Designing a minibinder against a DUF1795 domain-containing protein

The target is a DUF1795 domain-containing protein from Myxococcota.

Target sequence: METGAGAGTETATGTETETETQTMPRYEHTDVSFDVPRDWEDRSVVAFSVPAKPGQGMAANLVMTRDTLAAGEDLRRYGDRQLVEIARRLDGFQLHARQEITLGGQPALELRFGWRGQGGPLEQRLVFVAGRKPTVLSFTATMPRSEAARLDPVFDRILASVKLGQG

Starting binder: MKFSFSSDDEALLFVIYGAILGYANSDDPEIKKKGKKEFKEFYEFLKKEFEKDPNLSPQARALYLAIKRFLNQ

In silico complex, binder last:
């Protein structure tokens, strides 16, 4: 894609340089990468699990996915709308923090909370980050309550490493 | 767990998914069994939702496929 800015003449468009290459998509499972047409939607769900260890109760994990802001909705309103539903529906829900942060150079909202699932008490960190409008990236870290103090620094480092660009 | 879904609460789906994934991968056999059972229930819930509305949320469809893959391991 050519950057056409700076022409000063407002009707100028028409760089035709970029041709979308139509390749057969490969399923992505590990360290593979491939080109996808720019106008195709990324509908992936990414999950990483800590290997199970004796005494931990559950396997901590990180899930990343995408969502879309509603018309006229900003990240703050999106996050608060989601928080209302989460707080209403989860057994034993306790909000520990709601923080507006920066992630990958973009505005983000972090919710830290705990609740009681069927397999025991757990803690979650849910981060919504603004992507290319209207995209929201969502990171959900899940950990057993008993491991939260140990795992929080790990999730801090993961979040600090986030770089945003293309999906 | 009783599942419900609307396009306005998609973050809740992934909050629940993270929890069930954690339980289903537990080294405790009883917790793992509960987690796998919950995954089957969540999968069947989403399957029925897609039968009602095949154009249901793209993110819910991605989750449905991820759960299906997990259950087929």

Every structure and every effect on binding described here comes from computation, with no experiment behind it.

Step 1. Problem: What happens when the starting binder, our first template, takes D8->E in a loop and A11->W in helix 1? Solution: Predicted binding is much weaker. Binder D8 makes backbone hydrogen bonds to target R81 and Q82, which E8 only grazes. W11 still bonds to target Q82 but trades F128 for I86 and L126, while binder L12 loses target I86 and L90. The bulky ring may displace the helix, though either change could be responsible.

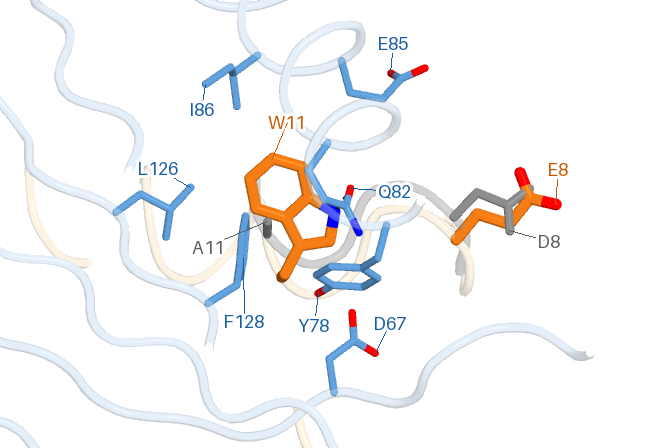
A11->W and D8->E near target Q82, I86, L126 and F128, with old side chains gray, new ones orange and target residues blue. Only one of the repeated predictions is pictured each time, with dashes for its possible hydrogen bonds; only those that persist from model to model count as bonds in the text.

Step 2. Problem: How does helix 1 respond to V15->I and A19->I? Solution: The pair makes predicted binding much weaker, and the complex cannot be modelled reliably. In the template, V15 rests against target F113 and W115, and A19 against W115. This hydrophobic patch may lack room for two larger, branched side chains.

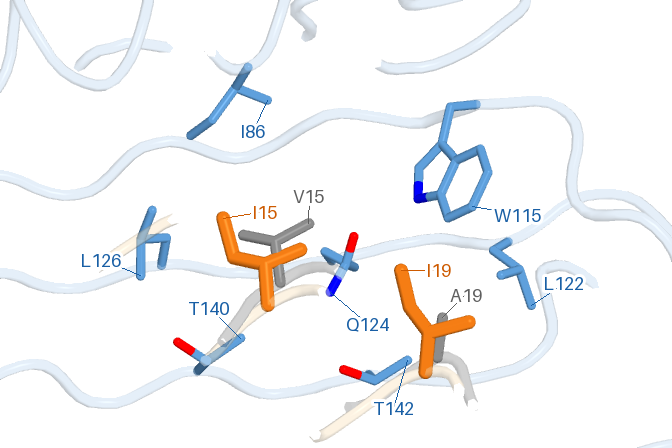
V15->I and A19->I near target W115, L122 and Q124.

Step 3. Problem: What follows from D27->Q in the loop after helix 1 and E38->D in helix 2? Solution: Predicted binding is weaker. D27 lies against target A52, K53 and P54, and Q27 keeps only the first two. The shorter D38 replaces packing against target Q118 with a hydrogen bond. Binder S4 also loses a hydrogen bond to target R89, but no single cause stands out.

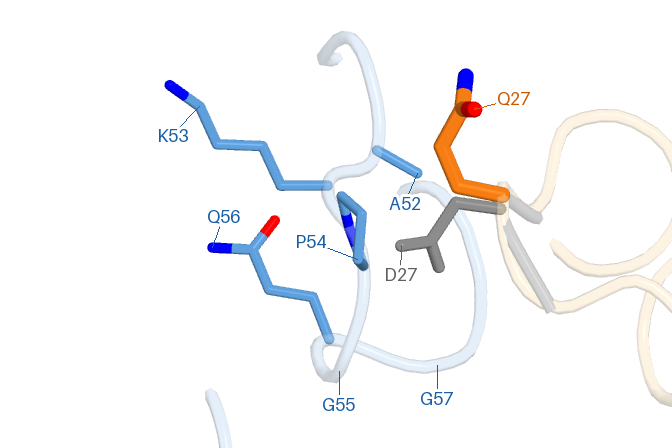
D27->Q beside target A52, K53 and P54.

Step 4. Problem: And D27->W, with A62->N in helix 3? Solution: This gives weaker predicted binding. W27 meets the same three target residues as the aspartate, and N62 settles against target V45, which alanine only brushes. The contacts do not explain the decline.

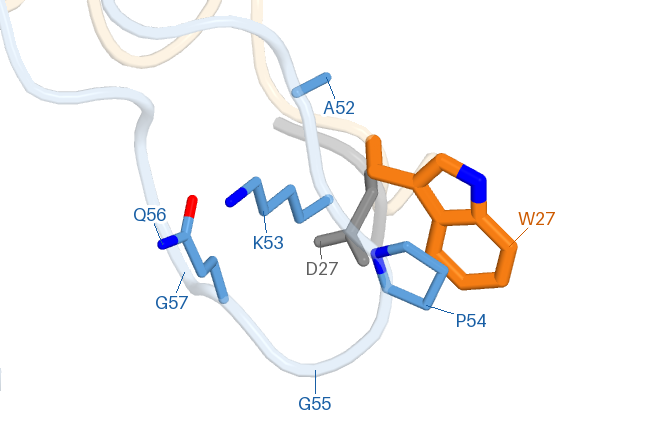
D27->W beside target A52, K53 and P54.

Step 5. Problem: What comes of D9->N, just before helix 1, and K34->L in helix 2? Solution: Predicted binding is stronger, and this design becomes the template. D9 forms a salt bridge with target R89 but also sits near the negative E85. Neutral N9 gives up the bridge and stays against E85, presumably without the repulsion. L34 lies against target Q118, which lysine hardly reaches. Either change may supply the gain.

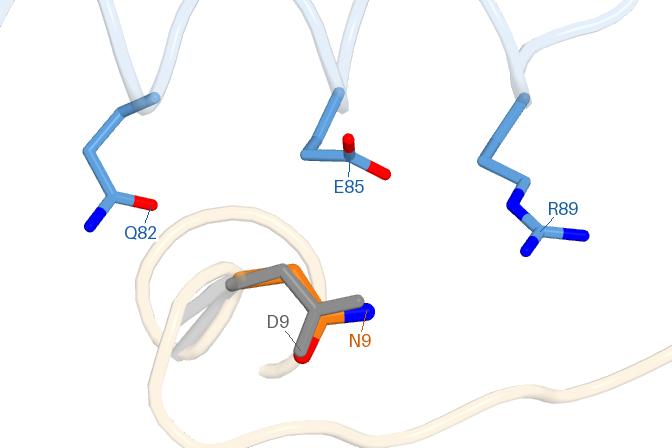
D9->N near target Q82, E85 and R89.

Step 6. Problem: How does the template fare with D8->T in the loop and L21->T in helix 1? Solution: Weaker binding is predicted. T8 preserves the backbone hydrogen bonds to target R81 and Q82, though it lacks a charge to complement the arginine. L21 leans on target N61, which the smaller T21 scarcely reaches. Lost packing is one plausible cause.

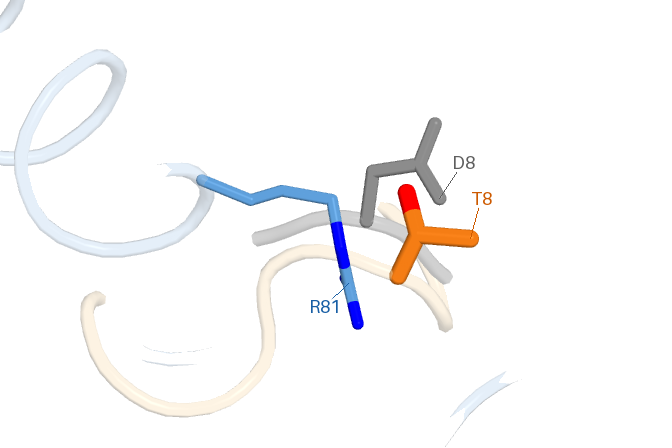
D8->T beside target R81.

Step 7. Problem: What do R61->K and R69->E do in helix 3? Solution: Predicted binding is about the same, and the template stays. Neither binder position holds a lasting contact with the target before or after, which probably explains why even a charge reversal passes unnoticed.

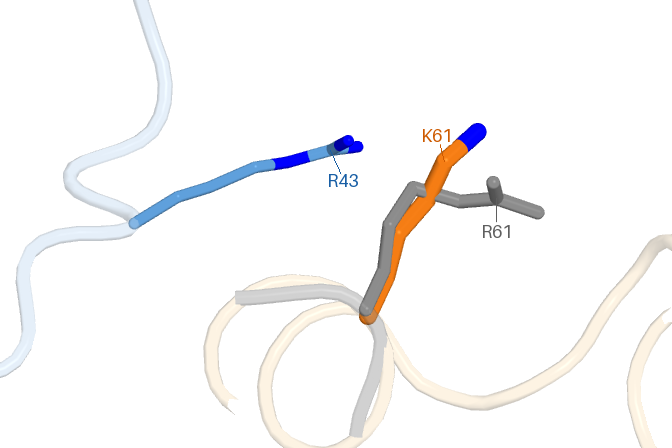
Binder R61->K, shown with target R43.

Step 8. Problem: What about D8->N in the loop with Y17->W in helix 1? Solution: Together they leave predicted binding much weaker. N8 retains the backbone hydrogen bond to target R81 but loses the one to Q82. W17, like the tyrosine, lies on target V63. Its larger ring may fit poorly, but the contacts hardly account for so large a fall.

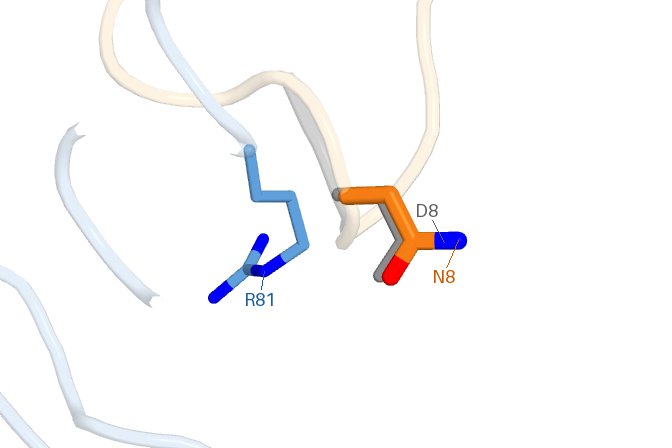
D8->N beside target R81.

Step 9. Problem: What is the effect of I16->V and Y23->L, both in helix 1? Solution: The prediction is weaker binding. Position 16 only skims target L90 with either side chain. Y23 spreads across target M58, G117, G119 and L122 and hydrogen-bonds to the backbone of G120. Leucine, lacking the ring and hydroxyl, makes only glancing contact here, so it is the likelier cause.

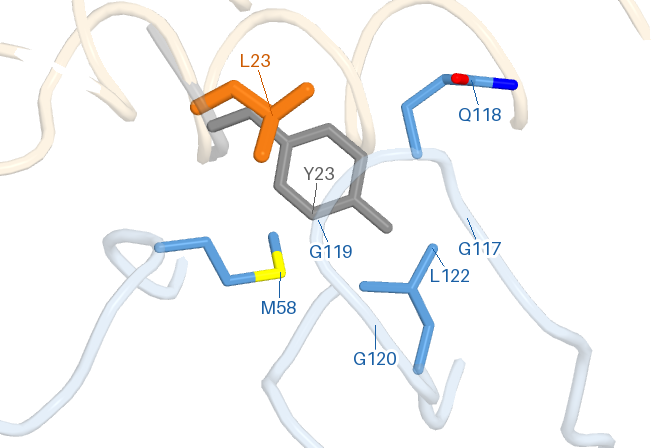
Y23->L among target M58, G117, G119, G120 and L122.

Step 10. Problem: Suppose D8->N comes with E10->V, at the start of helix 1? Solution: Predicted binding hardly moves, so neither change is kept. N8 holds both backbone hydrogen bonds this time. V10 removes a negative charge near target D67 and gains a backbone hydrogen bond to Q82. The changes may be harmless or may cancel, and the result casts suspicion on Y17->W in step 8.

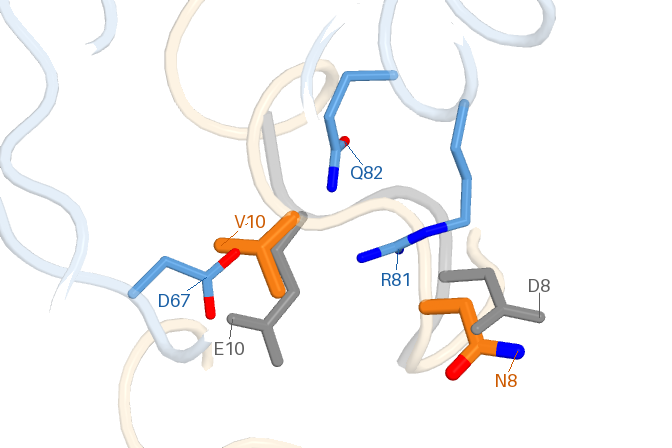
D8->N and E10->V near target D67, R81 and Q82.

Step 11. Problem: And if E10->V is paired with I16->W, further along helix 1? Solution: Stronger binding is predicted, and both changes enter the template. V10 sits against target D67 without the glutamate's like charge. Where isoleucine only skims target L90, W16 covers R89, L90 and W115, and binder V15 gains target I86 and L90. The broad ring plausibly extends the hydrophobic interface, though its share is not isolated.

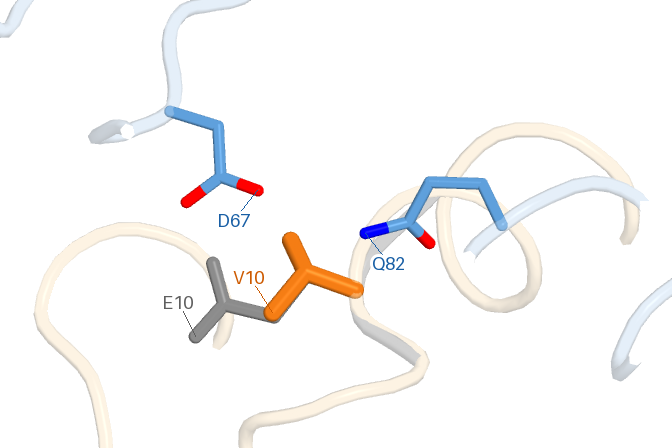
E10->V near target D67 and Q82.

Step 12. Problem: Where do V10->F in helix 1 and D27->N in the following loop lead? Solution: Predicted binding is essentially unchanged, so the template stands. F10 stays on target D67 and adds a backbone hydrogen bond to Q82, while binder D8 loses both of its backbone bonds. N27 bonds to the backbone of target A52 but leaves K53 and P54. Gains and losses may balance.

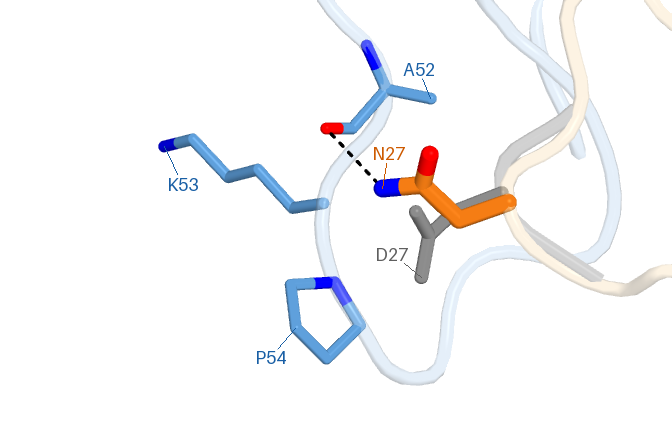
D27->N beside target A52, K53 and P54.

Step 13. Problem: How do the helix 1 neighbours F14->M and V15->L perform? Solution: Predicted binding comes out weaker. M14 keeps the phenylalanine's contact with target T65 and adds V63 and S138. L15 gains packing with target Q124 and L126 but loses L90 and W115, and binder L12 slips off target I86. Compact valine may seat the helix better, although losing the ring at 14 could also matter.

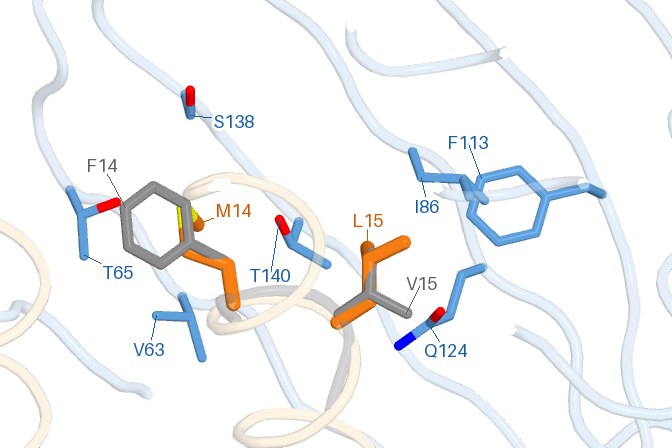
V15->L and F14->M near target V63, T65, I86, F113 and Q124.

Step 14. Problem: What results from A11->N in helix 1 and I31->Y in helix 2? Solution: There is little difference in predicted binding, and the template is retained. N11 keeps the alanine's contacts and adds hydrogen bonds to target Y78, Q82 and S138. Y31 extends from target G57 to M58 and G119, while binder Y23 switches hydrogen-bond partners. The new bonds may only repay the cost of taking polar groups out of water.

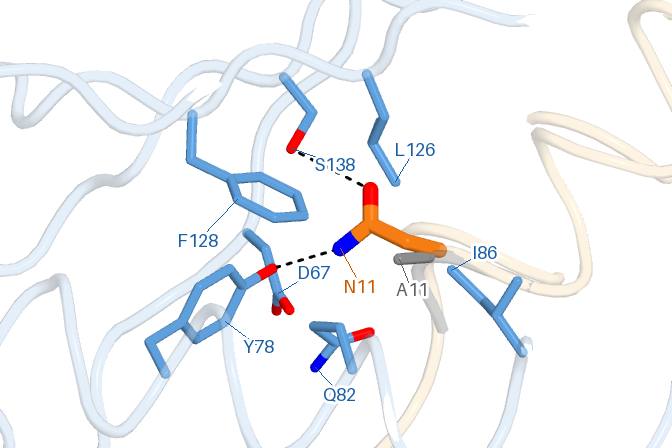
A11->N near target Y78, Q82, F128 and S138.

Step 15. Problem: What do we get from Y17->F in helix 1 and D27->M in the following loop? Solution: We get weaker predicted binding. F17 still rests on target V63 and M27 on A52, K53 and P54, though binder V10 leaves target D67. Both changes remove polar groups, including a negative charge near target K53, but the contacts offer no clear explanation.

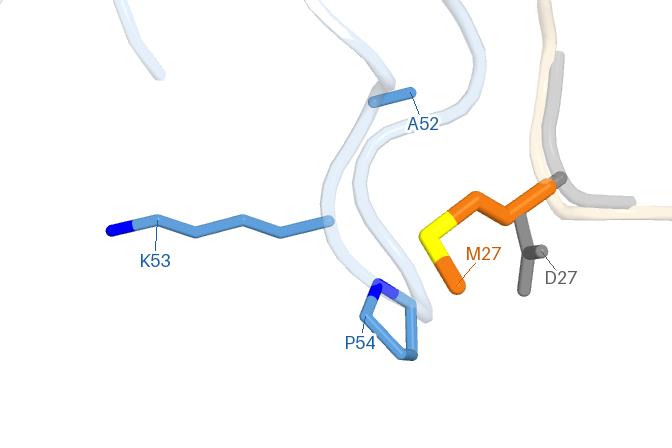
D27->M beside target A52, K53 and P54.

Step 16. Problem: What happens with W16->L in helix 1 and A62->I in helix 3? Solution: Predicted binding becomes weaker. L16 keeps target W115 but loses R89 and L90, and binder V15 loses target I86 and L90. I62 turns the alanine's faint contacts with target R43 and V45 into real packing. With step 11, this suggests that position 16 benefits from a large ring.

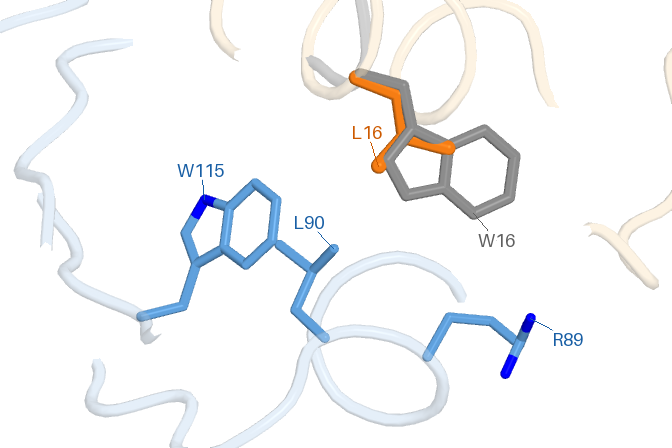
W16->L near target R89, L90 and W115.

Step 17. Problem: How does helix 1 take V15->F and G18->L? Solution: Much weaker binding is predicted, and no dependable binding arrangement emerges. In the template, V15 nestles among target I86, L90, F113 and W115, while the backbone of G18 hydrogen-bonds to target N61. Added bulk at either position could keep the helix from lying this close.

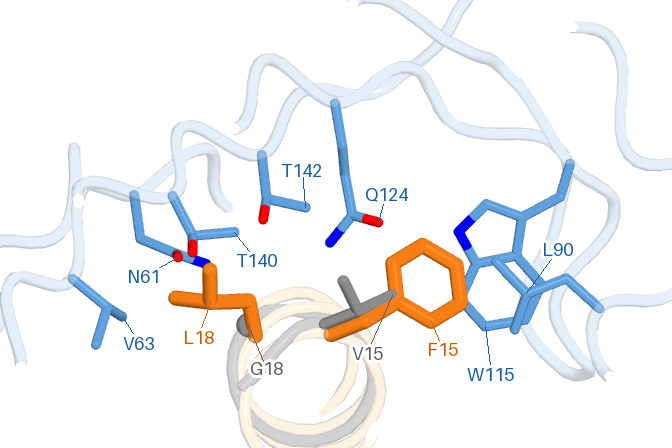
V15->F and G18->L, laid onto the template's pose, near target N61, L90, W115 and Q124.

The best design is the template from step 11, carrying D9->N, E10->V, I16->W and K34->L. Its predicted binding is much stronger than that of the starting binder, and its interface is modelled with confidence.

Final binder: MKFSFSSDNVALLFVWYGAILGYANSDDPEIKKLGKKEFKEFYEFLKKEFEKDPNLSPQARALYLAIKRFLNQ

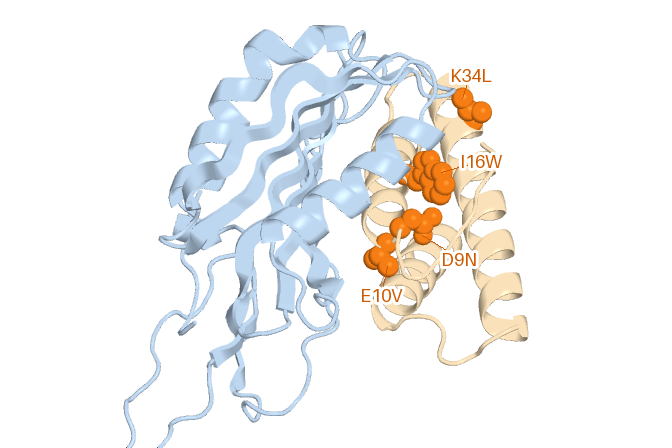
The whole final complex, with the target pale blue, the binder pale orange and the side chains that differ from the start as orange spheres.

What does this target want? Since every change comes in a pair, preferences at single positions are inferences. The predictions favor a closely seated helix 1, with binder L12, V15 and W16 covering the hydrophobic patch of target I86, L90, F113 and W115. They favor a large aromatic side chain at binder position 16, compact ones at 11, 15, 18 and 19, and keeping F14, Y17 and L21 against the target's strands, with Y23 reaching its loop around G120.

Around the edges, the predictions favor neutral binder residues at 9 and 10, near target E85 and D67, and leucine at 34 against target Q118. Aspartate remains a reasonable choice at 8 and 27, with asparagine apparently tolerated. They argue against tryptophan at 11 or 17, added bulk at 15, 18 and 19, and smaller side chains at 16, 21 and 23.